# Antibody Fv design against a bacterial acylphosphatase

Target, a bacterial acylphosphatase: MNESVRLTAWVRGRVQGVGFRWYTRANALRIGELAGFASNLEDGRVQVVAEGPKVGCEELLAWLRTGDTPGRVDGVTEIWDTPRGGYDSFEIR

Starting Fv, numbered sequentially along each chain: VH: EVQLVESGGGLVQPKGSLKLSCAASGFNFSETSMNWVRQAPGKGLEWVARIETSFKNYVTYYADSVKDRFTISRDDSQSMLYLQMNNLKTEDTAMYYCVRYPFPYWGQGTSVTVSS VL: DIQMTQSPASLSASVGETVTITCRASGNINDLLAWFQQKQGKSPQLLVYNAKSLADGVPSRFSGSGSGTQYSLKINSLQPEDFGSYYCQHPGSTSLTFGGGTKLEIK

This is the structural model for those sequences.
Amino acid sequence: MNESVRLTAWVRGRVQGVGFRWYTRANALRIGELAGFASNLEDGRVQVVAEGPKVGCEELLAWLRTGDTPGRVDGVTEIWDTPRGGYDSFEIR
Amino acid sequence: EVQLVESGGGLVQPKGSLKLSCAASGFNFSETSMNWVRQAPGKGLEWVARIETSFKNYVTYYADSVKDRFTISRDDSQSMLYLQMNNLKTEDTAMYYCVRYPFPYWGQGTSVTVSS
Amino acid sequence: DIQMTQSPASLSASVGETVTITCRASGNINDLLAWFQQKQGKSPQLLVYNAKSLADGVPSRFSGSGSGTQYSLKINSLQPEDFGSYYCQHPGSTSLTFGGGTKLEIK
């Protein structure tokens, strides 16, 4: 039983315009107890921020790396931090 | 390249048992939530059961209509999904589909007929 | 649990017509809704995901719309190959929820 954590992931590849953010949100809602967002960055990456139980954030990260995602994921860089709060759901930004 | 191939359907008498299988390939099965969905002849789609991944300790969920009679299971090393169906009833007659989530793909289905 | 109410249950239309199928959710589903087409004897095929996005290979005469609790699938300029059944679907945290379906028959 772990306290809440903050995952920030940057996903590169063919990940914009292919439904990636929407399926990331669907997966976060399936996992449950995750709040945050997925956002397109100007350089073509998608930023994913998730706060919640570490096991849930790890599940989401595994899916981003190796799950059956739309488009093509070429790599994921992540950092872990303490939660900042301020999210009441998982959104597309 | 994604494939879901269901098998194990057939004709069975009421109160009998049957085990369905679904062979998966072309995607990372072990990190994918898996479902069974059925469709009675001429009727709509009805969700039957879900099994989660190891991240959620393989937790299972069932529709009320099949609870305590059906058992969903998976073997990640062989990329196989199963549905053990016990105490079958005529209303269980349907095409049974193996379905992944959240990026949906459906198999072709396997037919189960429960008839005296 | 979210319930999906799909209408109409059946629909007849001529080639070239425009038809609309609707789904109403019992609570806000925030665009987490898909549309599937099922032709006779086949498994369902994805048409639209996240309420409005067309799946790869789906003709542009299909479109999804709506928000909150009300969603629609529109088929412009109906073609003979469009006949079949259509289902909306909402994935919940523990289950999949389907609308009751719409049988689309071409006159």

All structures and binding changes described here were computed by a predictive model, and none was measured.

## Step 1: heavy-chain F55→N

The binder with heavy-chain F55→N was predicted to underperform the template (the best design so far, initially the starting Fv). In CDR-H2, F55 had rested against E58, E59 and A62 on a target helix. With asparagine, the model could not place the binder reliably. A small amide probably could not cover the surface that the ring had covered.

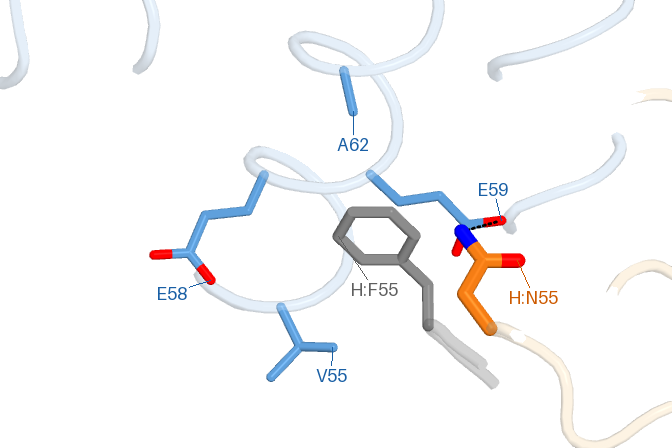
Heavy-chain F55→N near target E58, E59 and A62, with the old side chain gray, the new one orange and target residues blue. These views use one predicted model apiece and draw its polar contacts as dashes; only those that persist from model to model count as bonds in the text.

## Step 2: heavy-chain F103→Y + light-chain S93→D

Predicted affinity following heavy-chain F103→Y + light-chain S93→D decreased relative to the template. F103 in CDR-H3 had lain against target Y23, while S93 in CDR-L3 only grazed target L29 and R30. The variant's binding mode was uncertain. Burying either a hydroxyl or a carboxylate could have been costly, but the effects could not be separated.

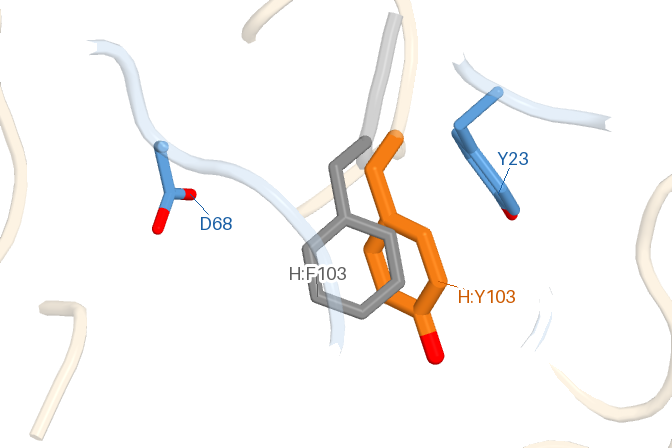
Heavy-chain F103→Y, overlaid on the template's pose, near target Y23 and D68.

## Step 3: heavy-chain K56→Y + light-chain N30→P

For the heavy-chain K56→Y + light-chain N30→P variant, the interface was predicted to bind worse. K56 in CDR-H2 had touched target I31 and hydrogen-bonded to its backbone, and the backbone of N30 in CDR-L1 had bonded to target R25. No dependable pose emerged. Tyrosine lacks lysine's charge and proline restricts the backbone, so either could have been responsible.

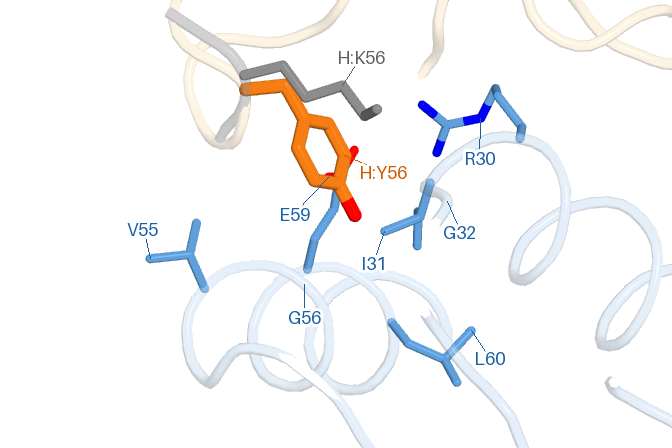
Heavy-chain K56→Y, overlaid on the template's pose, near target R30, I31 and E59.

## Step 4: heavy-chain F55→R + Y101→M

The binder with heavy-chain F55→R + Y101→M was predicted to fall short of the template. Y101 in CDR-H3 had leaned on target R30 and hydrogen-bonded to the backbone of target A26, a bond that methionine's side chain cannot replicate. Arginine might have seemed suited to target E58 and E59, but the pair removed aromatic rings from both sites and left the docking uncertain.

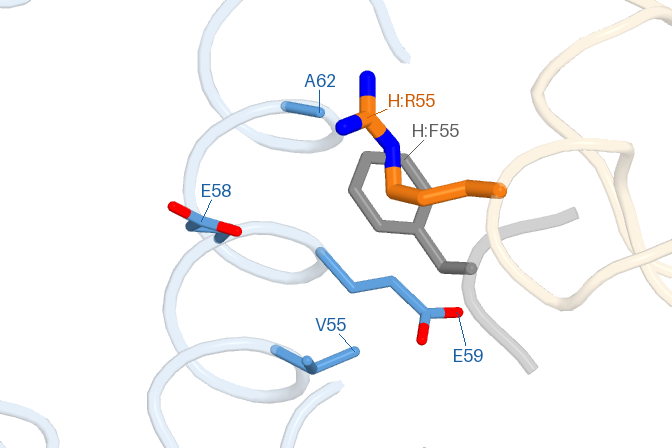
Heavy-chain F55→R near target E58, E59 and A62.

## Step 5: heavy-chain N28→S

Predicted affinity after heavy-chain N28→S stayed about level with the template's. N28 in CDR-H1 had hydrogen-bonded to the side chain and backbone of target T66, whereas serine merely touched that residue. Heavy-chain F27 lost contact with target D68, and heavy-chain P102 reached target Y23. The asparagine's bonds appeared dispensable, and the template was retained.

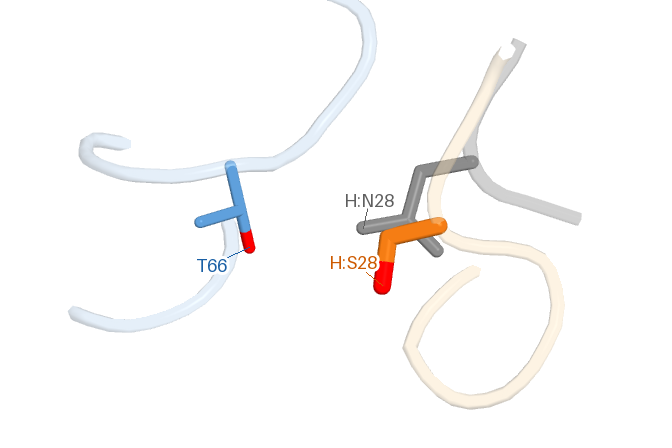
Heavy-chain N28→S beside target T66.

## Step 6: heavy-chain R50→D

For the heavy-chain R50→D variant, modelled binding was weaker, and the pose was unreliable. R50 in CDR-H2 had only brushed target R30, so lost contact explained little. An extra acid may have disturbed the surroundings of heavy-chain E52, which formed a salt bridge with target R30 and already sat near the like-charged target E59.

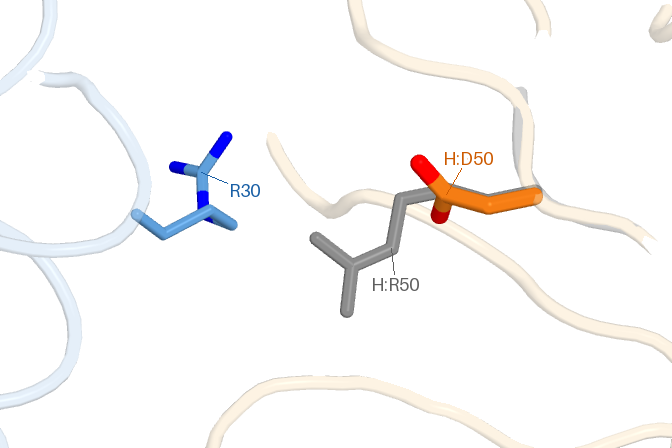
Heavy-chain R50→D, overlaid on the template's pose, near target R30.

## Step 7: heavy-chain P102→F + light-chain Y49→Q

The binder with heavy-chain P102→F + light-chain Y49→Q was predicted to roughly match the template. In CDR-H3, phenylalanine kept proline's contact with target N27 and spread onto Y23 and A26. In the light-chain framework, glutamine gave up tyrosine's contacts with target G19 and Y23, and heavy-chain S33 also slipped off target R30. Gains and losses may have cancelled, and neither substitution was kept.

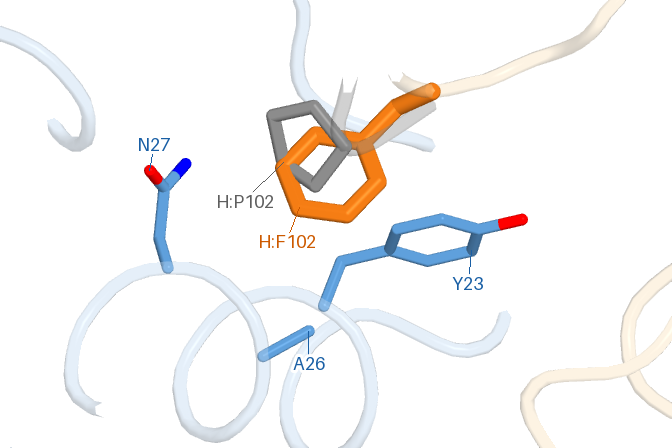
Heavy-chain P102→F near target Y23, A26 and N27.

## Step 8: heavy-chain K56→M

Affinity following heavy-chain K56→M was predicted to drop below the template's, and the complex could not be modelled with confidence. Methionine is long and flexible like lysine, but has no amino group to bond to the backbone of target I31. This suggested that the charged tip mattered, which would also fit step 3.

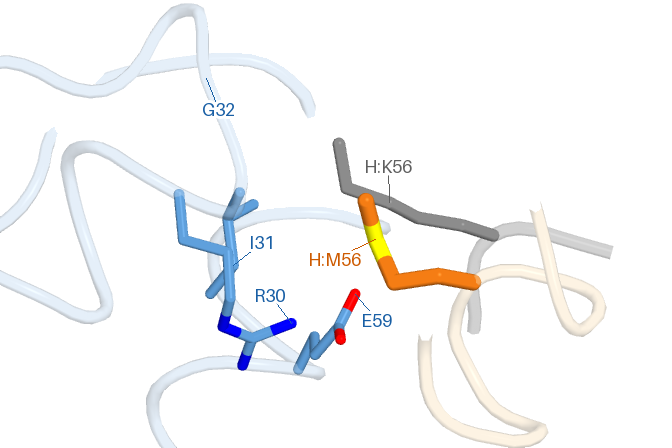
Heavy-chain K56→M near target R30, I31 and E59.

## Step 9: light-chain N50→R

For the light-chain N50→R variant, poorer binding was predicted. N50 in CDR-L2 had nestled against target W22, and with arginine the binder found no well-defined position. Although arginine can stack on tryptophan, it may have been too long for this site.

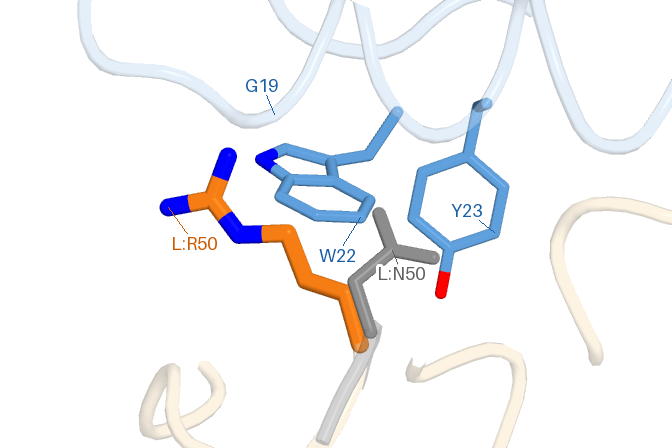
Light-chain N50→R near target G19, W22 and Y23.

## Step 10: heavy-chain S33→N

The binder with heavy-chain S33→N was expected to perform about as well as the template, which stayed in place. S33 in CDR-H1 had sat against target R30, while asparagine made only glancing contact. That packing seemed to contribute little.

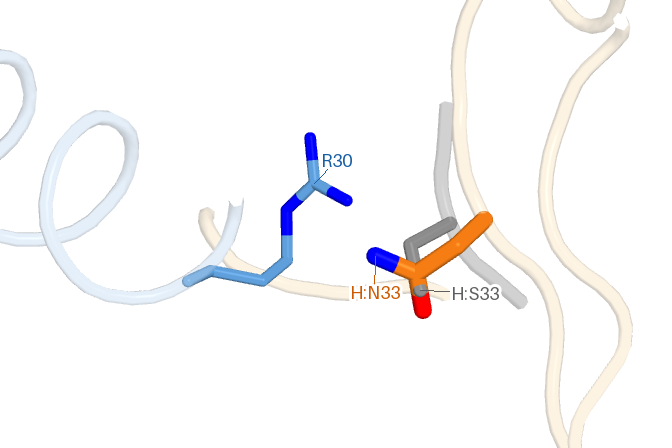
Heavy-chain S33→N beside target R30.

## Step 11: heavy-chain R50→Q

Predicted affinity following heavy-chain R50→Q was essentially maintained, and the template was unchanged. Glutamine made no lasting contact with the target, giving up arginine's marginal one with target R30. The positive charge thus seemed unnecessary, and the decline in step 6 more likely came from aspartate's negative charge or shortness.

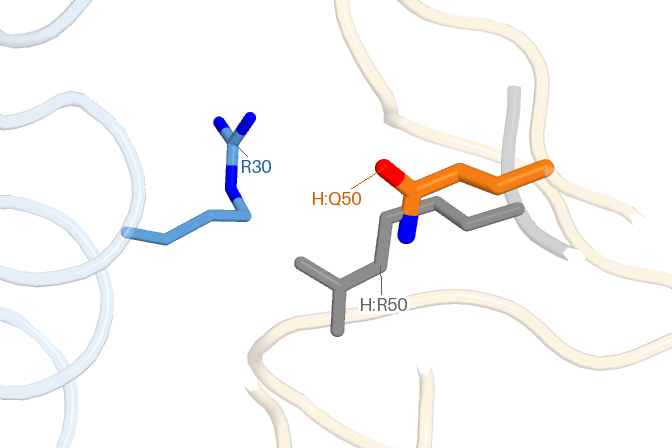
Heavy-chain R50→Q near target R30.

## Step 12: light-chain N30→D

For the light-chain N30→D variant, the interface was predicted to bind better, and it became the template. The backbone hydrogen bond to target R25 persisted. Heavy-chain Y101 gained contact with target A26, and heavy-chain P102 shifted from target N27 to Y23. A negative charge near R25 plausibly helped without adding bulk, although no salt bridge was seen.

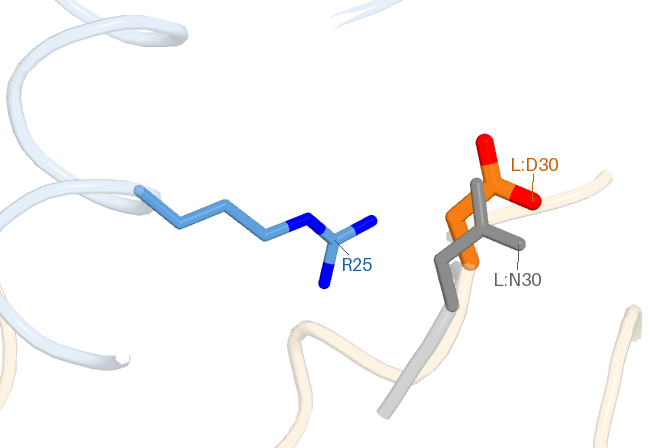
Light-chain N30→D beside target R25.

## Step 13: heavy-chain T32→D

The binder with heavy-chain T32→D was predicted to underperform the template by a wide margin, with no trustworthy pose. T32 in CDR-H1 had lain just within reach of target D68. Repulsion between neighboring carboxylates was a likely cause, showing how a residue with little contact can still be sensitive to charge.

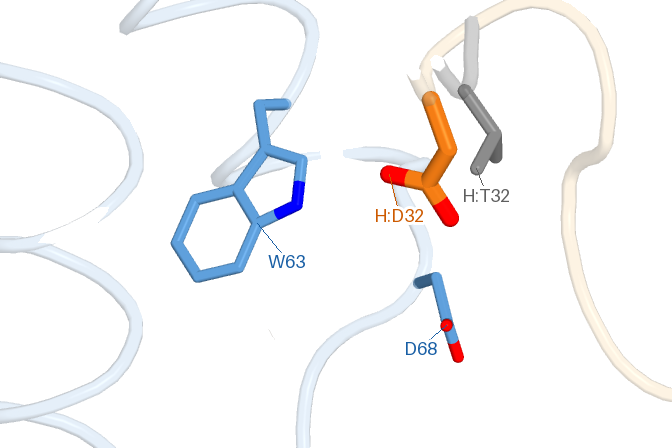
Heavy-chain T32→D, overlaid on the template's pose, near target W63 and D68.

## Step 14: heavy-chain R100→I

Predicted affinity following heavy-chain R100→I fell sharply relative to the template. R100 in CDR-H3 had lain against target D68 and formed a salt bridge with it. With isoleucine, the binder's placement became uncertain. The branched hydrophobic side chain offered the acid no partner and may also have altered the loop's shape.

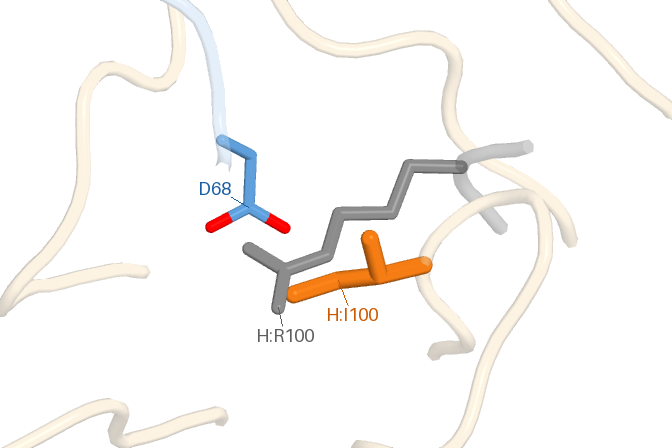
Heavy-chain R100→I near target D68.

## Step 15: heavy-chain E31→Y + F103→I

For the heavy-chain E31→Y + F103→I variant, stronger binding was predicted, and both substitutions entered the template. E31 in CDR-H1 had touched target A62 and hydrogen-bonded to T66, whereas tyrosine lay across A62, T66 and G67. Isoleucine kept F103's contact with target Y23 and also reached T69 and P70.

Elsewhere, heavy-chain T53 gained a hydrogen bond to target E59, heavy-chain P104 met target Y23, and heavy-chain P102 moved back from target Y23 to N27. Heavy-chain Y101 lost its bond and packing with target A26. Broader nonpolar contact and one less acid facing an acidic region may both have helped, but neither substitution was tested alone.

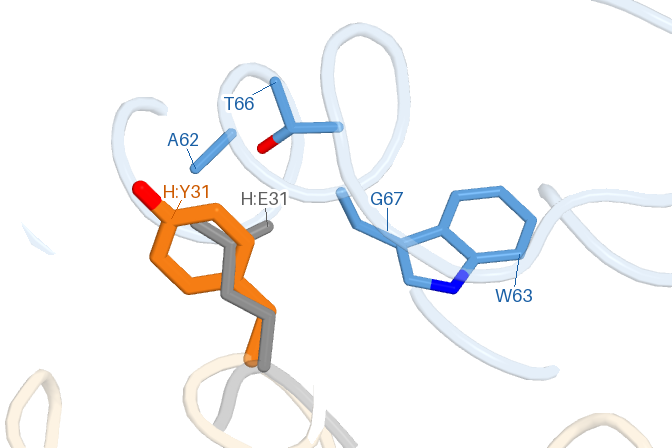
Heavy-chain E31→Y near target A62, T66 and G67.

## Step 16: heavy-chain N28→T

The binder with heavy-chain N28→T was predicted to outbind the template and replaced it. Threonine still touched target T66, but traded asparagine's bond to that residue's backbone for hydrogen bonds to target D68, through both its own backbone and its side chain. Serine had not made these bonds on the earlier template, so threonine's branching may have helped orient the hydroxyl.

Heavy-chain P102 also gained contact with target A26, while heavy-chain R100 lost its packing and salt bridge with target D68. That bridge was apparently not essential once T28 engaged the acid.

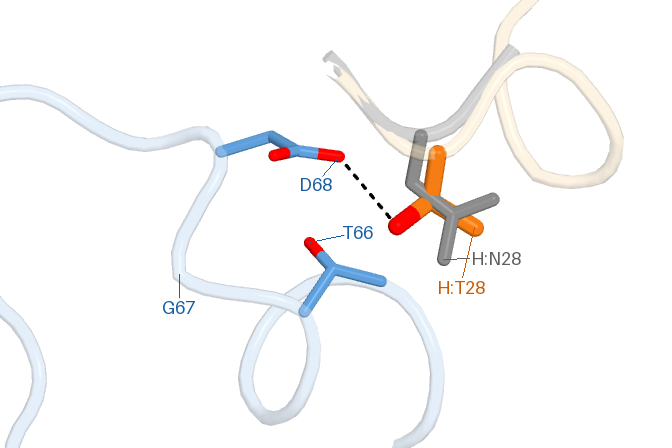
Heavy-chain N28→T near target T66, G67 and D68.

## Step 17: light-chain A51→G

Predicted affinity following light-chain A51→G was about the same as the template's, and the substitution was not kept. Neither residue at this CDR-L2 position made consistent contact with the target, so the methyl group probably mattered little.

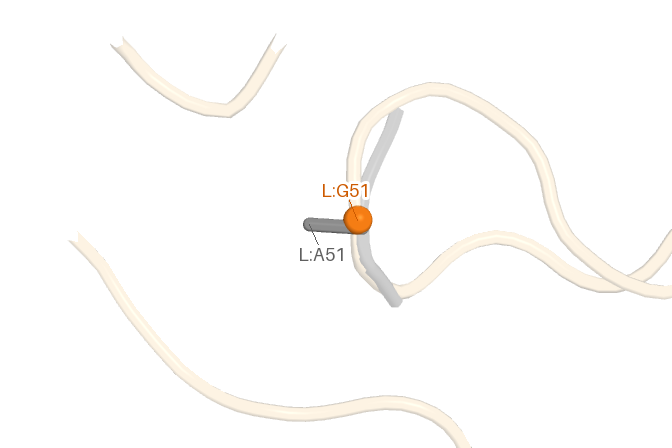
Light-chain A51→G, with no target residue close enough to be drawn.

## Step 18: heavy-chain T53→Y

For the heavy-chain T53→Y variant, the interface was predicted to bind far worse. T53 in CDR-H2 had hydrogen-bonded to target E59, and tyrosine both bonded to and pressed against target E59 and R30. Heavy-chain R100 regained its salt bridge, but heavy-chain T28 lost its bonds to target D68 and heavy-chain P102 left target A26. The bulky ring may have nudged the binder out of position, outweighing its local gains.

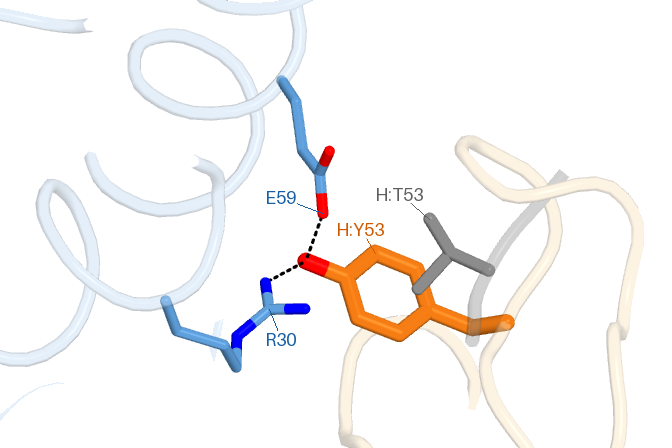
Heavy-chain T53→Y near target R30 and E59.

## Final design

The best design was the step 16 template, carrying heavy-chain N28→T + E31→Y + F103→I and light-chain N30→D. It was predicted to bind far better than the starting Fv, with a confidently modelled interface.

Final sequence: VH: EVQLVESGGGLVQPKGSLKLSCAASGFTFSYTSMNWVRQAPGKGLEWVARIETSFKNYVTYYADSVKDRFTISRDDSQSMLYLQMNNLKTEDTAMYYCVRYPIPYWGQGTSVTVSS VL: DIQMTQSPASLSASVGETVTITCRASGNIDDLLAWFQQKQGKSPQLLVYNAKSLADGVPSRFSGSGSGTQYSLKINSLQPEDFGSYYCQHPGSTSLTFGGGTKLEIK

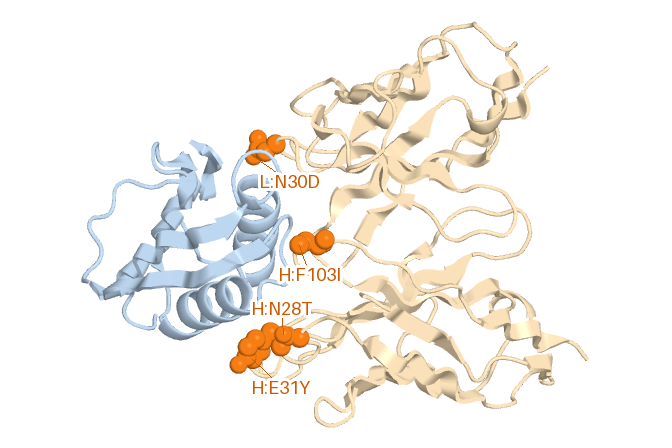
The whole final complex, with the target pale blue, the binder pale orange and side chains that differ from the start as orange spheres.

## What the predictions favored

Around target T66 and D68, the predictions favored threonine at heavy-chain 28 as a hydrogen-bond partner, with heavy-chain F27 alongside. Nonpolar coverage came from heavy-chain Y31 on target A62 and T66 and heavy-chain I103 on target Y23, W63, T69 and P70, which were favored as a pair. Heavy-chain R100 was best left in place, although its salt bridge was absent from the final model.

In CDR-H2, they favored an aromatic ring at 55 over target E58, E59 and A62, lysine at 56 for the backbone of target I31, and a small hydrogen-bonding residue at 53 for target E59. Heavy-chain E52 and Y101 held target R30, and heavy-chain P102 and P104 lined the same helix. The light chain did best with an acid at 30 near target R25 and the compact N50 at target W22, while its L32 and Y49 supplied further packing.

The predictions disfavored aspartate at heavy-chain 32 or 50, hydrophobic replacements for heavy-chain K56 or R100, and bulky residues at heavy-chain 53 or light-chain 50. Added contacts were no advantage when they came with losses elsewhere in the interface.